# Substitutions in a minibinder against a Microcella DUF1643 protein

The target, a DUF1643 domain-containing protein from Microcella: MTQWIWETSADGTARYVLGTAGEDPLVCVGVNPSTAVPNRLDRTVTRVSRFAERTGHDSWVMLNVYPQISTDPAGLHLERDPLLTEDNLRHIAQAIGGRPLTVLAAWGVLVESRPYLMGLVRELVRVSDGVCKGCRLLTKGRH

The starting 90-residue minibinder: MKIEKLSEKPYPASNPDSIIRISTYSIIADDGRKFTAVVTEYADGTLMARLSEGSEYLTLLQPVDDFSEETIRRILRELVADYKEIKDNQ

The predicted pose of the binder on its target:
């Protein structure tokens, strides 16, 4: 029986955390959430799950630089919402929980499509280091 | 492994979000694989390194204690190792 971690905004427009419960999670960071929900993962989150298994992690946690649920890159807010950003960073800090974790980010050119996204990436990194010293953010992509 | 700095360009810093330097490196791993790395230093003490092999890349972002060449080269060696591990497990 999978024990899910599922943390969203009250109005359902933002997803802060999606993952499975465990003691040694693989932590992955995307740009923004898409369609994945407990028991119905999308392609990206399915890949995270498989990578966690192959690398010996007992669980995984998917986080995002920006928590807005959107399947369309053009649908991302043109300017960041400061309340969403504040809530997102709080959820991330709690999800990391002070453990030394390997963080793998899954993003590409999309992070460059809004000026505020790279600033949010750096904020996420500083929050993560404050919670778990030695954490580092890795992202894979294509040109 | 051989890591050679190809260029660097400093920038004036005006706030914590400012880029203060961008450097480019050529890397030849012990197995002969060749990488290019672009290292970006931010005024707030974070370092971004993008390691590329062909059309694929791996980007690291982390706070650092300093931007010395010793620190950057250590990070690049670790990033090459991370890249190989991730690619081997795809």
């Amino acid at each position: 029986m999978t024990q899910w971690i599922w943390e969203t905004s009250a109005d359902g427009t933002a997803r802060y955390v999606l993952g499975t419960a465990g003691e040694d999670p693989l932590v992955c960071v995307g740009v923004n959430p898409s369609t994945a929900v407990p028991n119905r993962l999308d392609r990206t989150v399915t890949r995270v799950s498989r990578f966690a298994e192959r690398t010996g992690h007992d669980s995984w946690v998917m986080l995002n630089v920006y928590p807005q649920i959107s399947t369309d890159p053009a649908g991302l807010h043109l300017e960041r919402d400061p309340l969403l950003t504040e809530d997102n960073l709080r959820h991330i800090a709690q999800a990391i929980g002070g453990r030394p974790l390997t963080v793998l980010a899954a993003w590409g050119v999309l992070v460059e499509s809004r000026p505020y996204l790279m600033g949010l990436v750096r904020e996420l990194v500083r929050v993560s280091d404050g919670v778990c010293k030695g954490c580092r953010l890795l992202t894979k992509g294509r040109h | 492994m051989k890591i050679e700095k190809l260029s660097e360009k400093p920038y004036p810093a005006s706030n914590p979000d400012s880029i203060i330097r961008i450097s480019t490196y050529s890397i030849i791993a012990d197995d002969g694989r060749k990488f290019t790395a672009v290292v970006t230093e931010y005024a707030d003490g974070t370092l971004m390194a993008r390691l590329s092999e062909g059309s694929e890349y791996l980007t690291l972002l982390q706070p650092v204690d300093d931007f010395s060449e010793e620190t950057i080269r250590r990070i690049l060696r670790e990033l090459v190792a991370d890249y190989k591990e991730i690619k081997d497990n795809q």

The site on the target comprised mainly a helix running through Met118 to Asp129, a strand from Arg136 to Arg142, and nearby loops. It mixed basic side chains with hydrophobic ones.

All structures and outcomes here were computed, not measured. Each variant was made from the best design so far, the template, and compared with it. The first template was the starting design, which could not be placed on the target with confidence.

## Glu56→Gln

Put simply, Glu56→Gln was predicted to make the binder stick less tightly. It removed a negative charge from the binder's fifth strand, possibly a drawback against a basic site, although neither design had a reliable pose.

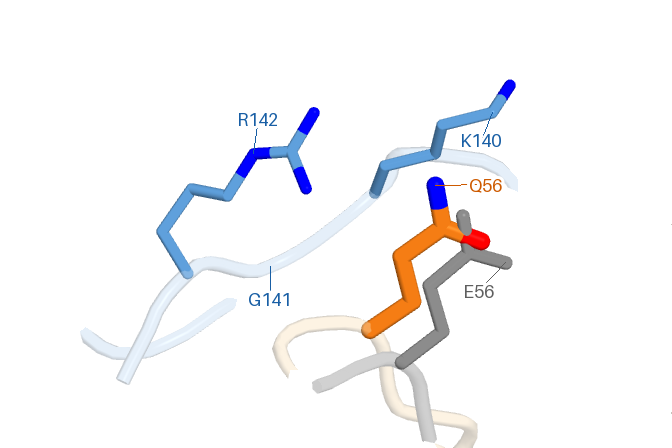
Glu56→Gln, with the old side chain in gray, the new one in orange and target Lys140, Gly141 and Arg142 in blue. Only one of the repeated predictions is pictured each time, with dashes for its possible hydrogen bonds; the text follows the consensus of the predictions, so the two can differ.

## Arg50→Asn

With Arg50→Asn, binding was likely to be poorer. Asparagine is a weak strand former and may have suited the binder's fourth strand less well, but there were no dependable contacts to examine.

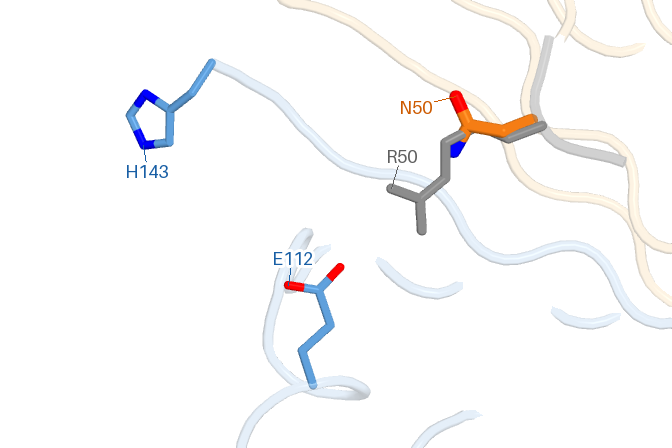
Arg50→Asn, with target Glu112 and His143.

## Leu58→Ile

The modelled interaction between the target and the Leu58→Ile variant suffered. This fifth-strand substitution kept the hydrophobicity and moved the branch point toward the backbone. The uncertain pose left the loss unexplained.

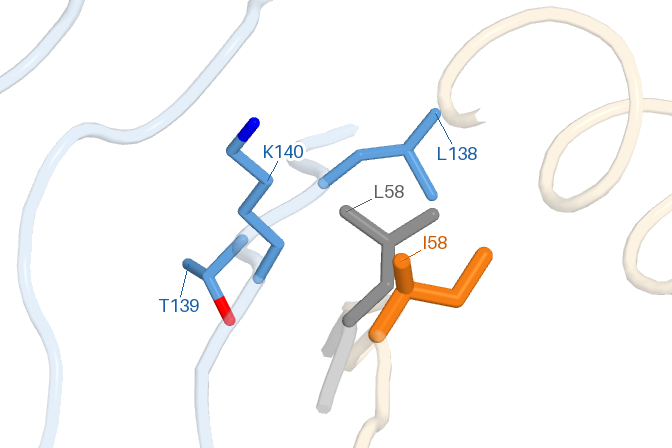
Leu58→Ile, with target Leu138, Thr139 and Lys140.

## Ser52→Gln + Thr59→Ile + Leu60→Tyr + Gln90→Asp

Together, these substitutions loosened the predicted hold on the target. They enlarged side chains on the binder's fourth and fifth strands and added an acid at its C-terminus. No clear pose emerged, and none could be blamed individually.

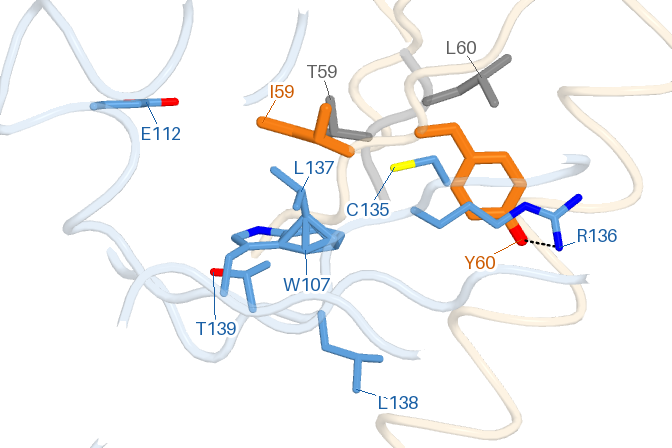
Thr59→Ile + Leu60→Tyr, with target Trp107, Glu112 and Cys135 through Thr139.

## Leu79→Phe

With Leu79→Phe, binding was expected to be weaker. A rigid aromatic ring may have fitted less easily than leucine on the binder's helix, though the docking was too uncertain to tell.

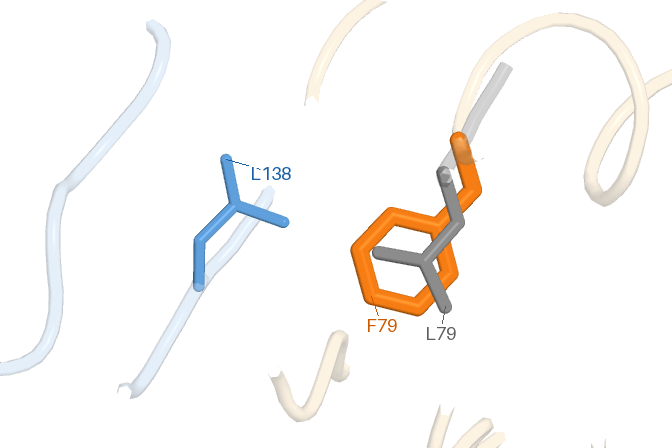
Leu79→Phe, with target Leu138.

## Tyr57→Ala

The computed interaction suffered in the Tyr57→Ala variant. Cutting this fifth-strand ring back to a methyl group removed potential packing surface, but no particular lost contact could be identified.

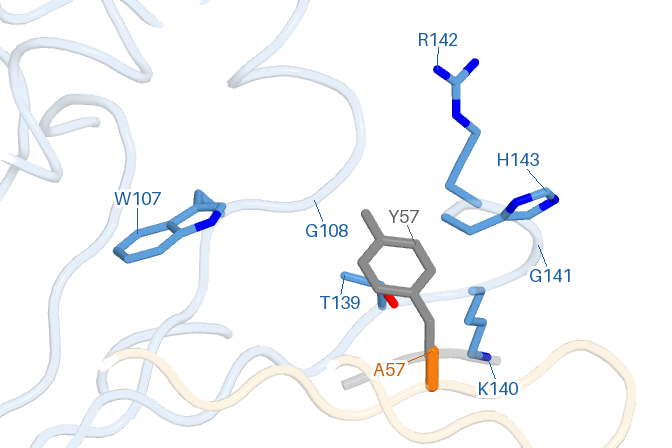
Tyr57→Ala, with target Trp107, Gly108 and Thr139 through His143.

## Asp44→Glu + Leu58→Arg + Pro63→Arg + Asp82→Asn

This combination was predicted to make the binder stick less tightly. It lengthened a loop acid, put two arginines on the fifth strand and neutralized a helix acid. The more positive binder may have been repelled by the basic site, but its placement remained unresolved.

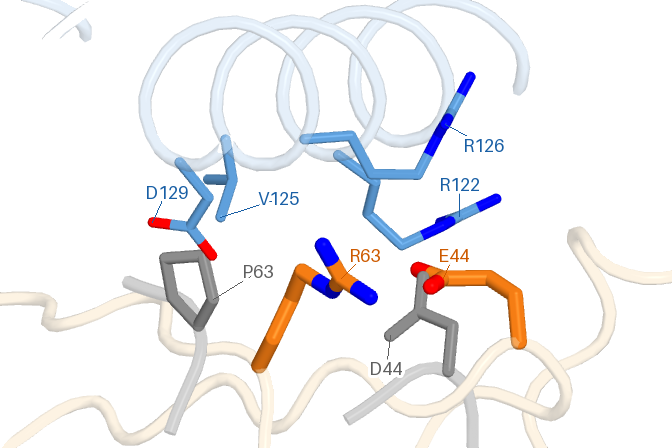
Pro63→Arg + Asp44→Glu, with target Arg122, Val125, Arg126 and Asp129.

## Tyr57→Val

With Tyr57→Val, binding was likely to be poorer. Valine favors strands, yet it fell short here, as alanine had. This hinted that tyrosine's size or ring mattered, although no trustworthy contacts backed the inference.

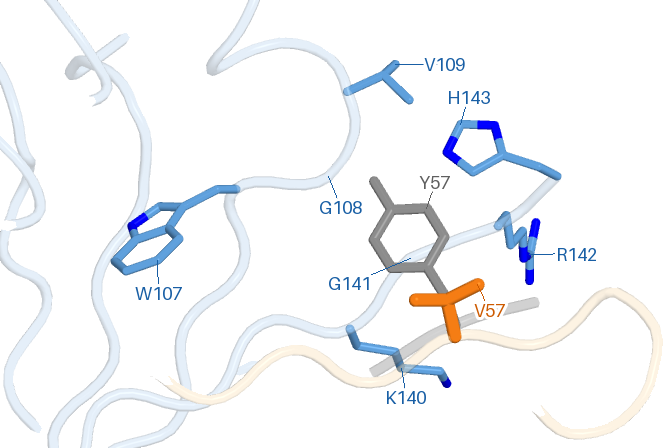
Tyr57→Val, with target Trp107 through Val109 and Lys140 through His143.

## Ser55→Tyr + Glu56→Gln + Leu58→Phe + Pro63→Glu

The predicted interaction with this variant suffered. The binder gained aromatic rings in and just before its fifth strand, and a negative charge moved to that strand's far end. Glu56→Gln had already been unfavorable alone, but its share here was unknown, and the pose stayed indefinite.

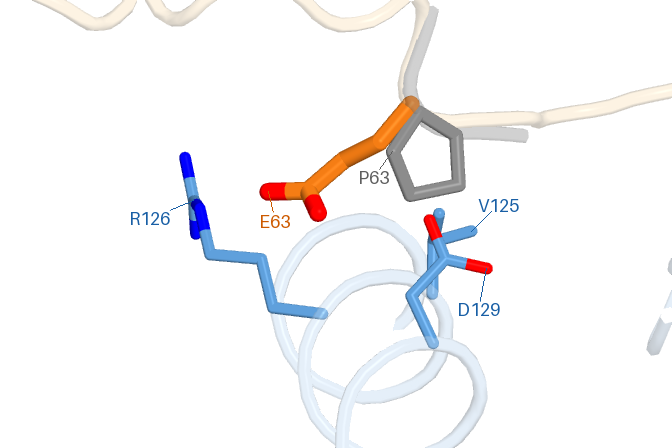
Pro63→Glu, with target Val125, Arg126 and Asp129.

## Asn89→Asp

Asn89→Asp made the modelled binder hold less tightly. An acid near a helix's C-terminal end opposes the helix dipole, which might have contributed. Added negative charge was evidently not enough to settle the binder on this site.

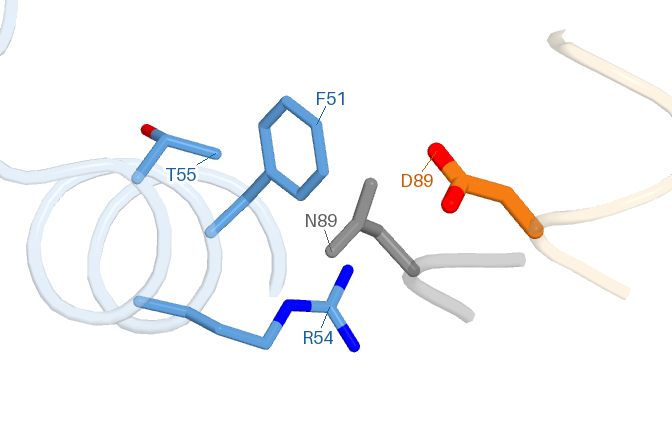
Asn89→Asp, with target Phe51, Arg54 and Thr55.

## Tyr42→Arg + Tyr57→Gln + Leu60→Glu + Pro63→Gly

With these substitutions, poorer binding was expected. Aromatic and aliphatic side chains on the binder's third and fifth strands became polar, and a rigid proline became a flexible glycine. Lost packing surface was a plausible cause, with no firm pose to confirm it.

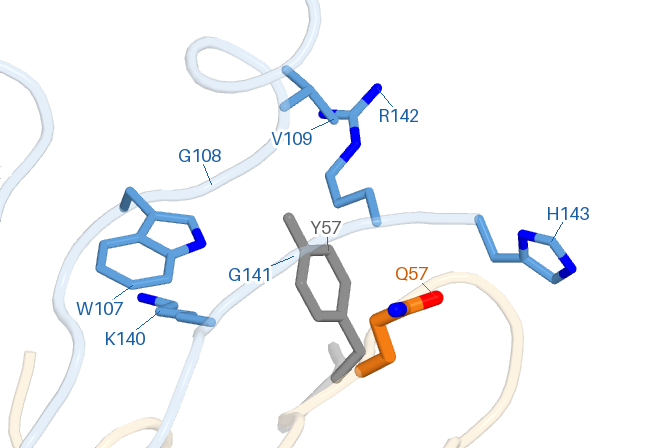
Tyr57→Gln, with target Trp107 through Val109 and Lys140 through His143.

## Leu79→Arg

The modelled interaction suffered with Leu79→Arg. Both a charged and an aromatic replacement had now done worse, suggesting that leucine suited the packing of the binder's helix. The interface was too ill-defined to say more.

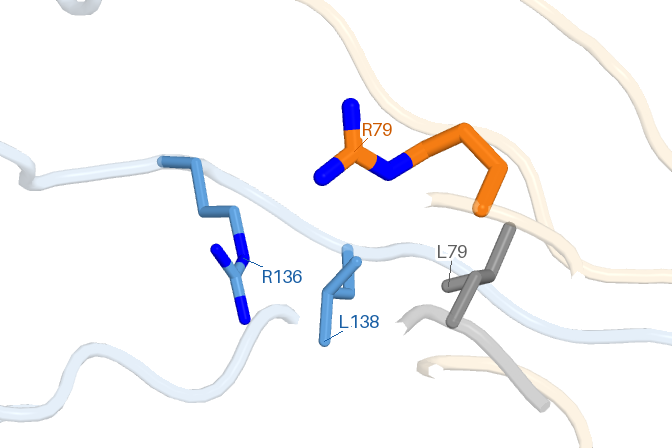
Leu79→Arg, with target Arg136 and Leu138.

## Gln62→Asp

Put simply, Gln62→Asp weakened predicted binding. Aspartate is shorter than glutamine and less at home in a sheet, so it may have unsettled the binder's fifth strand. Again, no reliable contacts were available.

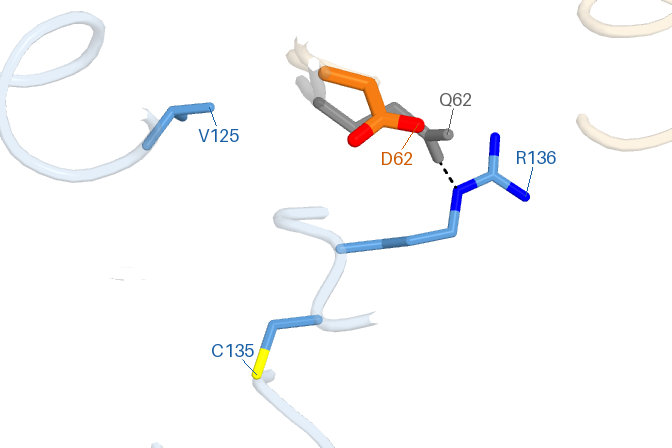
Gln62→Asp, with target Val125, Cys135 and Arg136.

## Asp17→Tyr + Arg50→Asn + Glu56→Tyr + Asn89→Gln

With this set, binding was likely to be poorer. It removed acids from a binder loop and the fifth strand, repeated Arg50→Asn and lengthened a helix amide. The effects could not be separated, the pose remained uncertain, and the starting design was still the template.

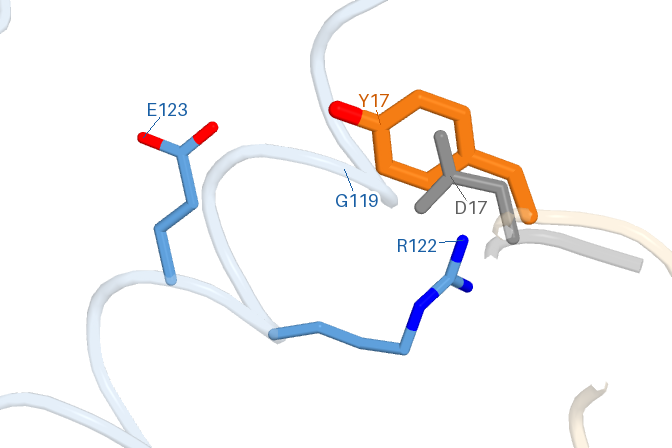
Asp17→Tyr, with target Gly119, Arg122 and Glu123.

## Thr46→Val

The predicted interaction between the target and the Thr46→Val variant benefited. The binder now took up a confident pose, with Val46 on its fourth strand resting against Arg122 and Arg126 of the target helix.

Valine has nearly the shape of threonine, with a methyl in place of the hydroxyl. Arginine is charged at its tip but has a hydrocarbon stem, so a nonpolar neighbor could plausibly pack there without the cost of burying a hydroxyl. This variant became the template.

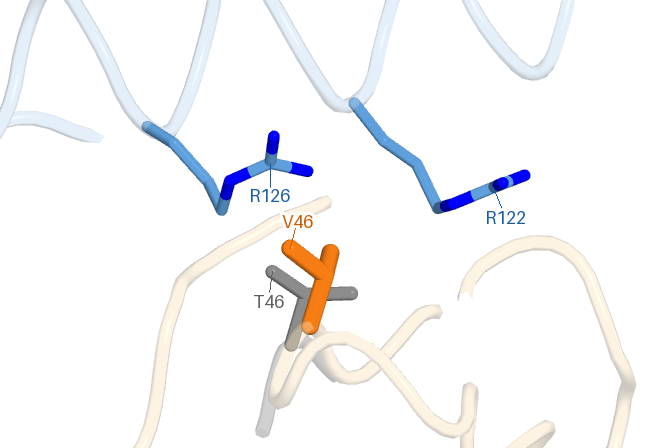
Thr46→Val, with target Arg122 and Arg126.

## Arg50→Lys + Ser55→Glu + Leu61→Phe + Lys87→Met

These substitutions were predicted to make the binder stick more tightly. On its fifth strand, Leu61 had packed against target Leu137 and shared a backbone hydrogen bond with it. Phe61 kept both interactions and also reached target Trp107, Met118 and Val121, apparently filling more of the hydrophobic patch between helix and strand.

On the binder's helix, Met87 lay against target Lys140, whereas Lys87 had made no lasting contact, perhaps because the like charges repelled. Binder Glu55 retained serine's backbone hydrogen bond to target His143, which binder Lys50 just grazed; Arg50 had lacked a consistent partner. Elsewhere, binder Gln90 gained a hydrogen bond to target Lys140, and binder Asp17 lost its salt bridge to target Arg122.

Phe61 showed the most conspicuous change, but no variant isolated it. All four substitutions entered the template.

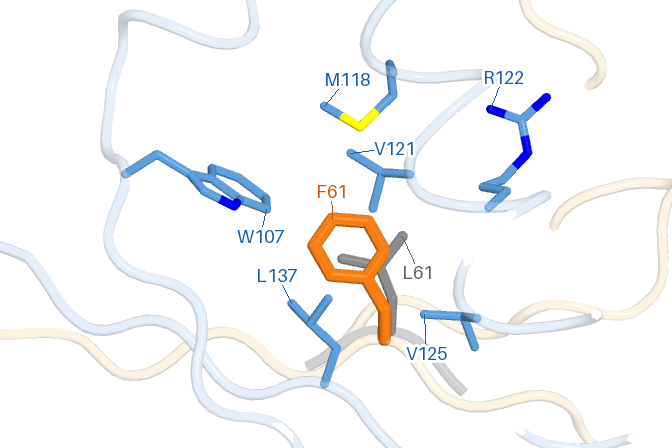
Leu61→Phe, with target Trp107, Met118, Val121, Arg122, Val125 and Leu137.

## Asp44→Thr

With Asp44→Thr, binding was likely to be far poorer. Asp44, in a binder loop, had packed against target Arg122 and Arg126 and formed salt bridges with both. With neutral threonine, the binder could no longer be placed reliably, suggesting that the carboxylate anchored it to the target helix. The template kept Asp44.

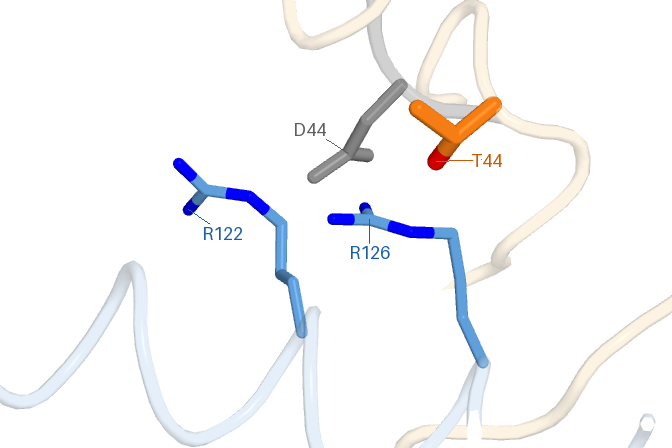
Asp44→Thr, with target Arg122 and Arg126.

## Pro63→Ala

The computed interaction benefited greatly from Pro63→Ala. At the end of the binder's fifth strand, proline had touched target Val125 and Asp129. Alanine touched only Asp129, while the salt bridge from binder Asp17 to target Arg122 returned.

The local contacts did not explain so large a gain. Replacing proline's ring with a methyl group may have let the binder seat itself better. Arginine, glutamate and glycine had also removed the ring, but only alongside other substitutions on the starting design, so their losses were not comparable tests. Ala63 was kept.

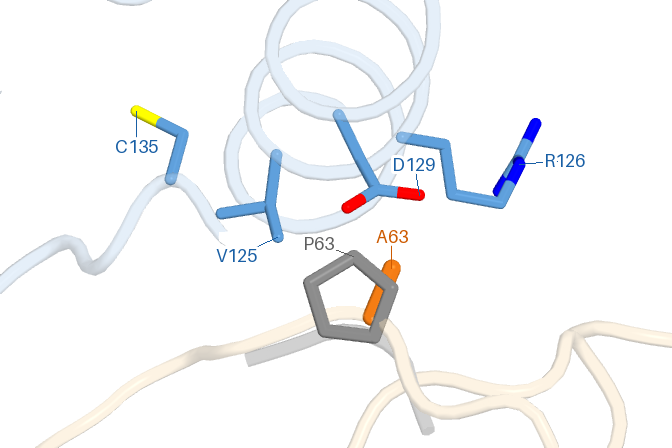
Pro63→Ala, with target Val125, Arg126, Asp129 and Cys135.

## The resulting design

The best design carried Thr46→Val + Arg50→Lys + Ser55→Glu + Leu61→Phe + Pro63→Ala + Lys87→Met. It had a confidently modelled interface and was predicted to bind far better than the start.

Its sequence: MKIEKLSEKPYPASNPDSIIRISTYSIIADDGRKFTAVVTEYADGVLMAKLSEGEEYLTLFQAVDDFSEETIRRILRELVADYKEIMDNQ

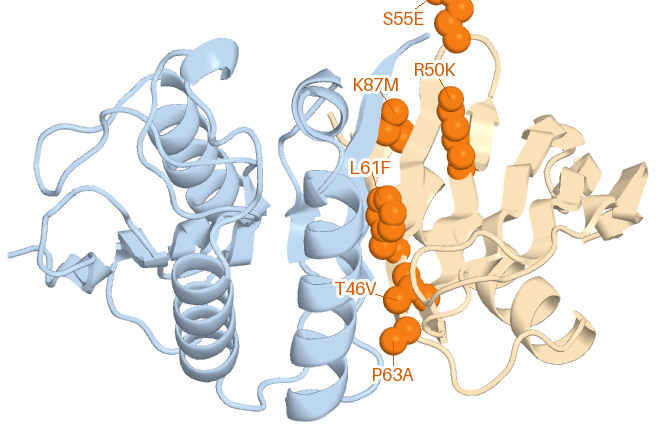
The final complex, with the target in pale blue, the binder in pale orange and side chains that differ from the start as orange spheres.

## What the target wanted from a binder

The predictions favored a binder strand paired with the target's strand, through backbone hydrogen bonds from binder Tyr57, Thr59 and Phe61 to target Gly141, Thr139 and Leu137, respectively. Aromatic and nonpolar side chains accompanied this pairing. Binder Tyr57 lay along target Gly141 to His143, binder Leu58 and Leu60 met target Leu138, and binder Phe61 ended up against target Met118, Val121 and Leu137.

Against the target helix, single substitutions gave the clearest preferences: an acid at binder position 44, nonpolar valine at 46 and alanine rather than proline at 63. Other acids matched specific basic partners, with binder Asp17 bridging to target Arg122, Glu55 and Glu56 to target Arg142, Asp65 to target Lys133, and Asp82 to target Arg136.

The predictions argued most strongly against neutralizing binder Asp44 or retaining Pro63. More tentatively, because those variants lacked reliable poses, they disfavored shrinking binder Tyr57, neutralizing Glu56, replacing Leu79 with a ring or a charge, and adding aspartate at 62 or 89.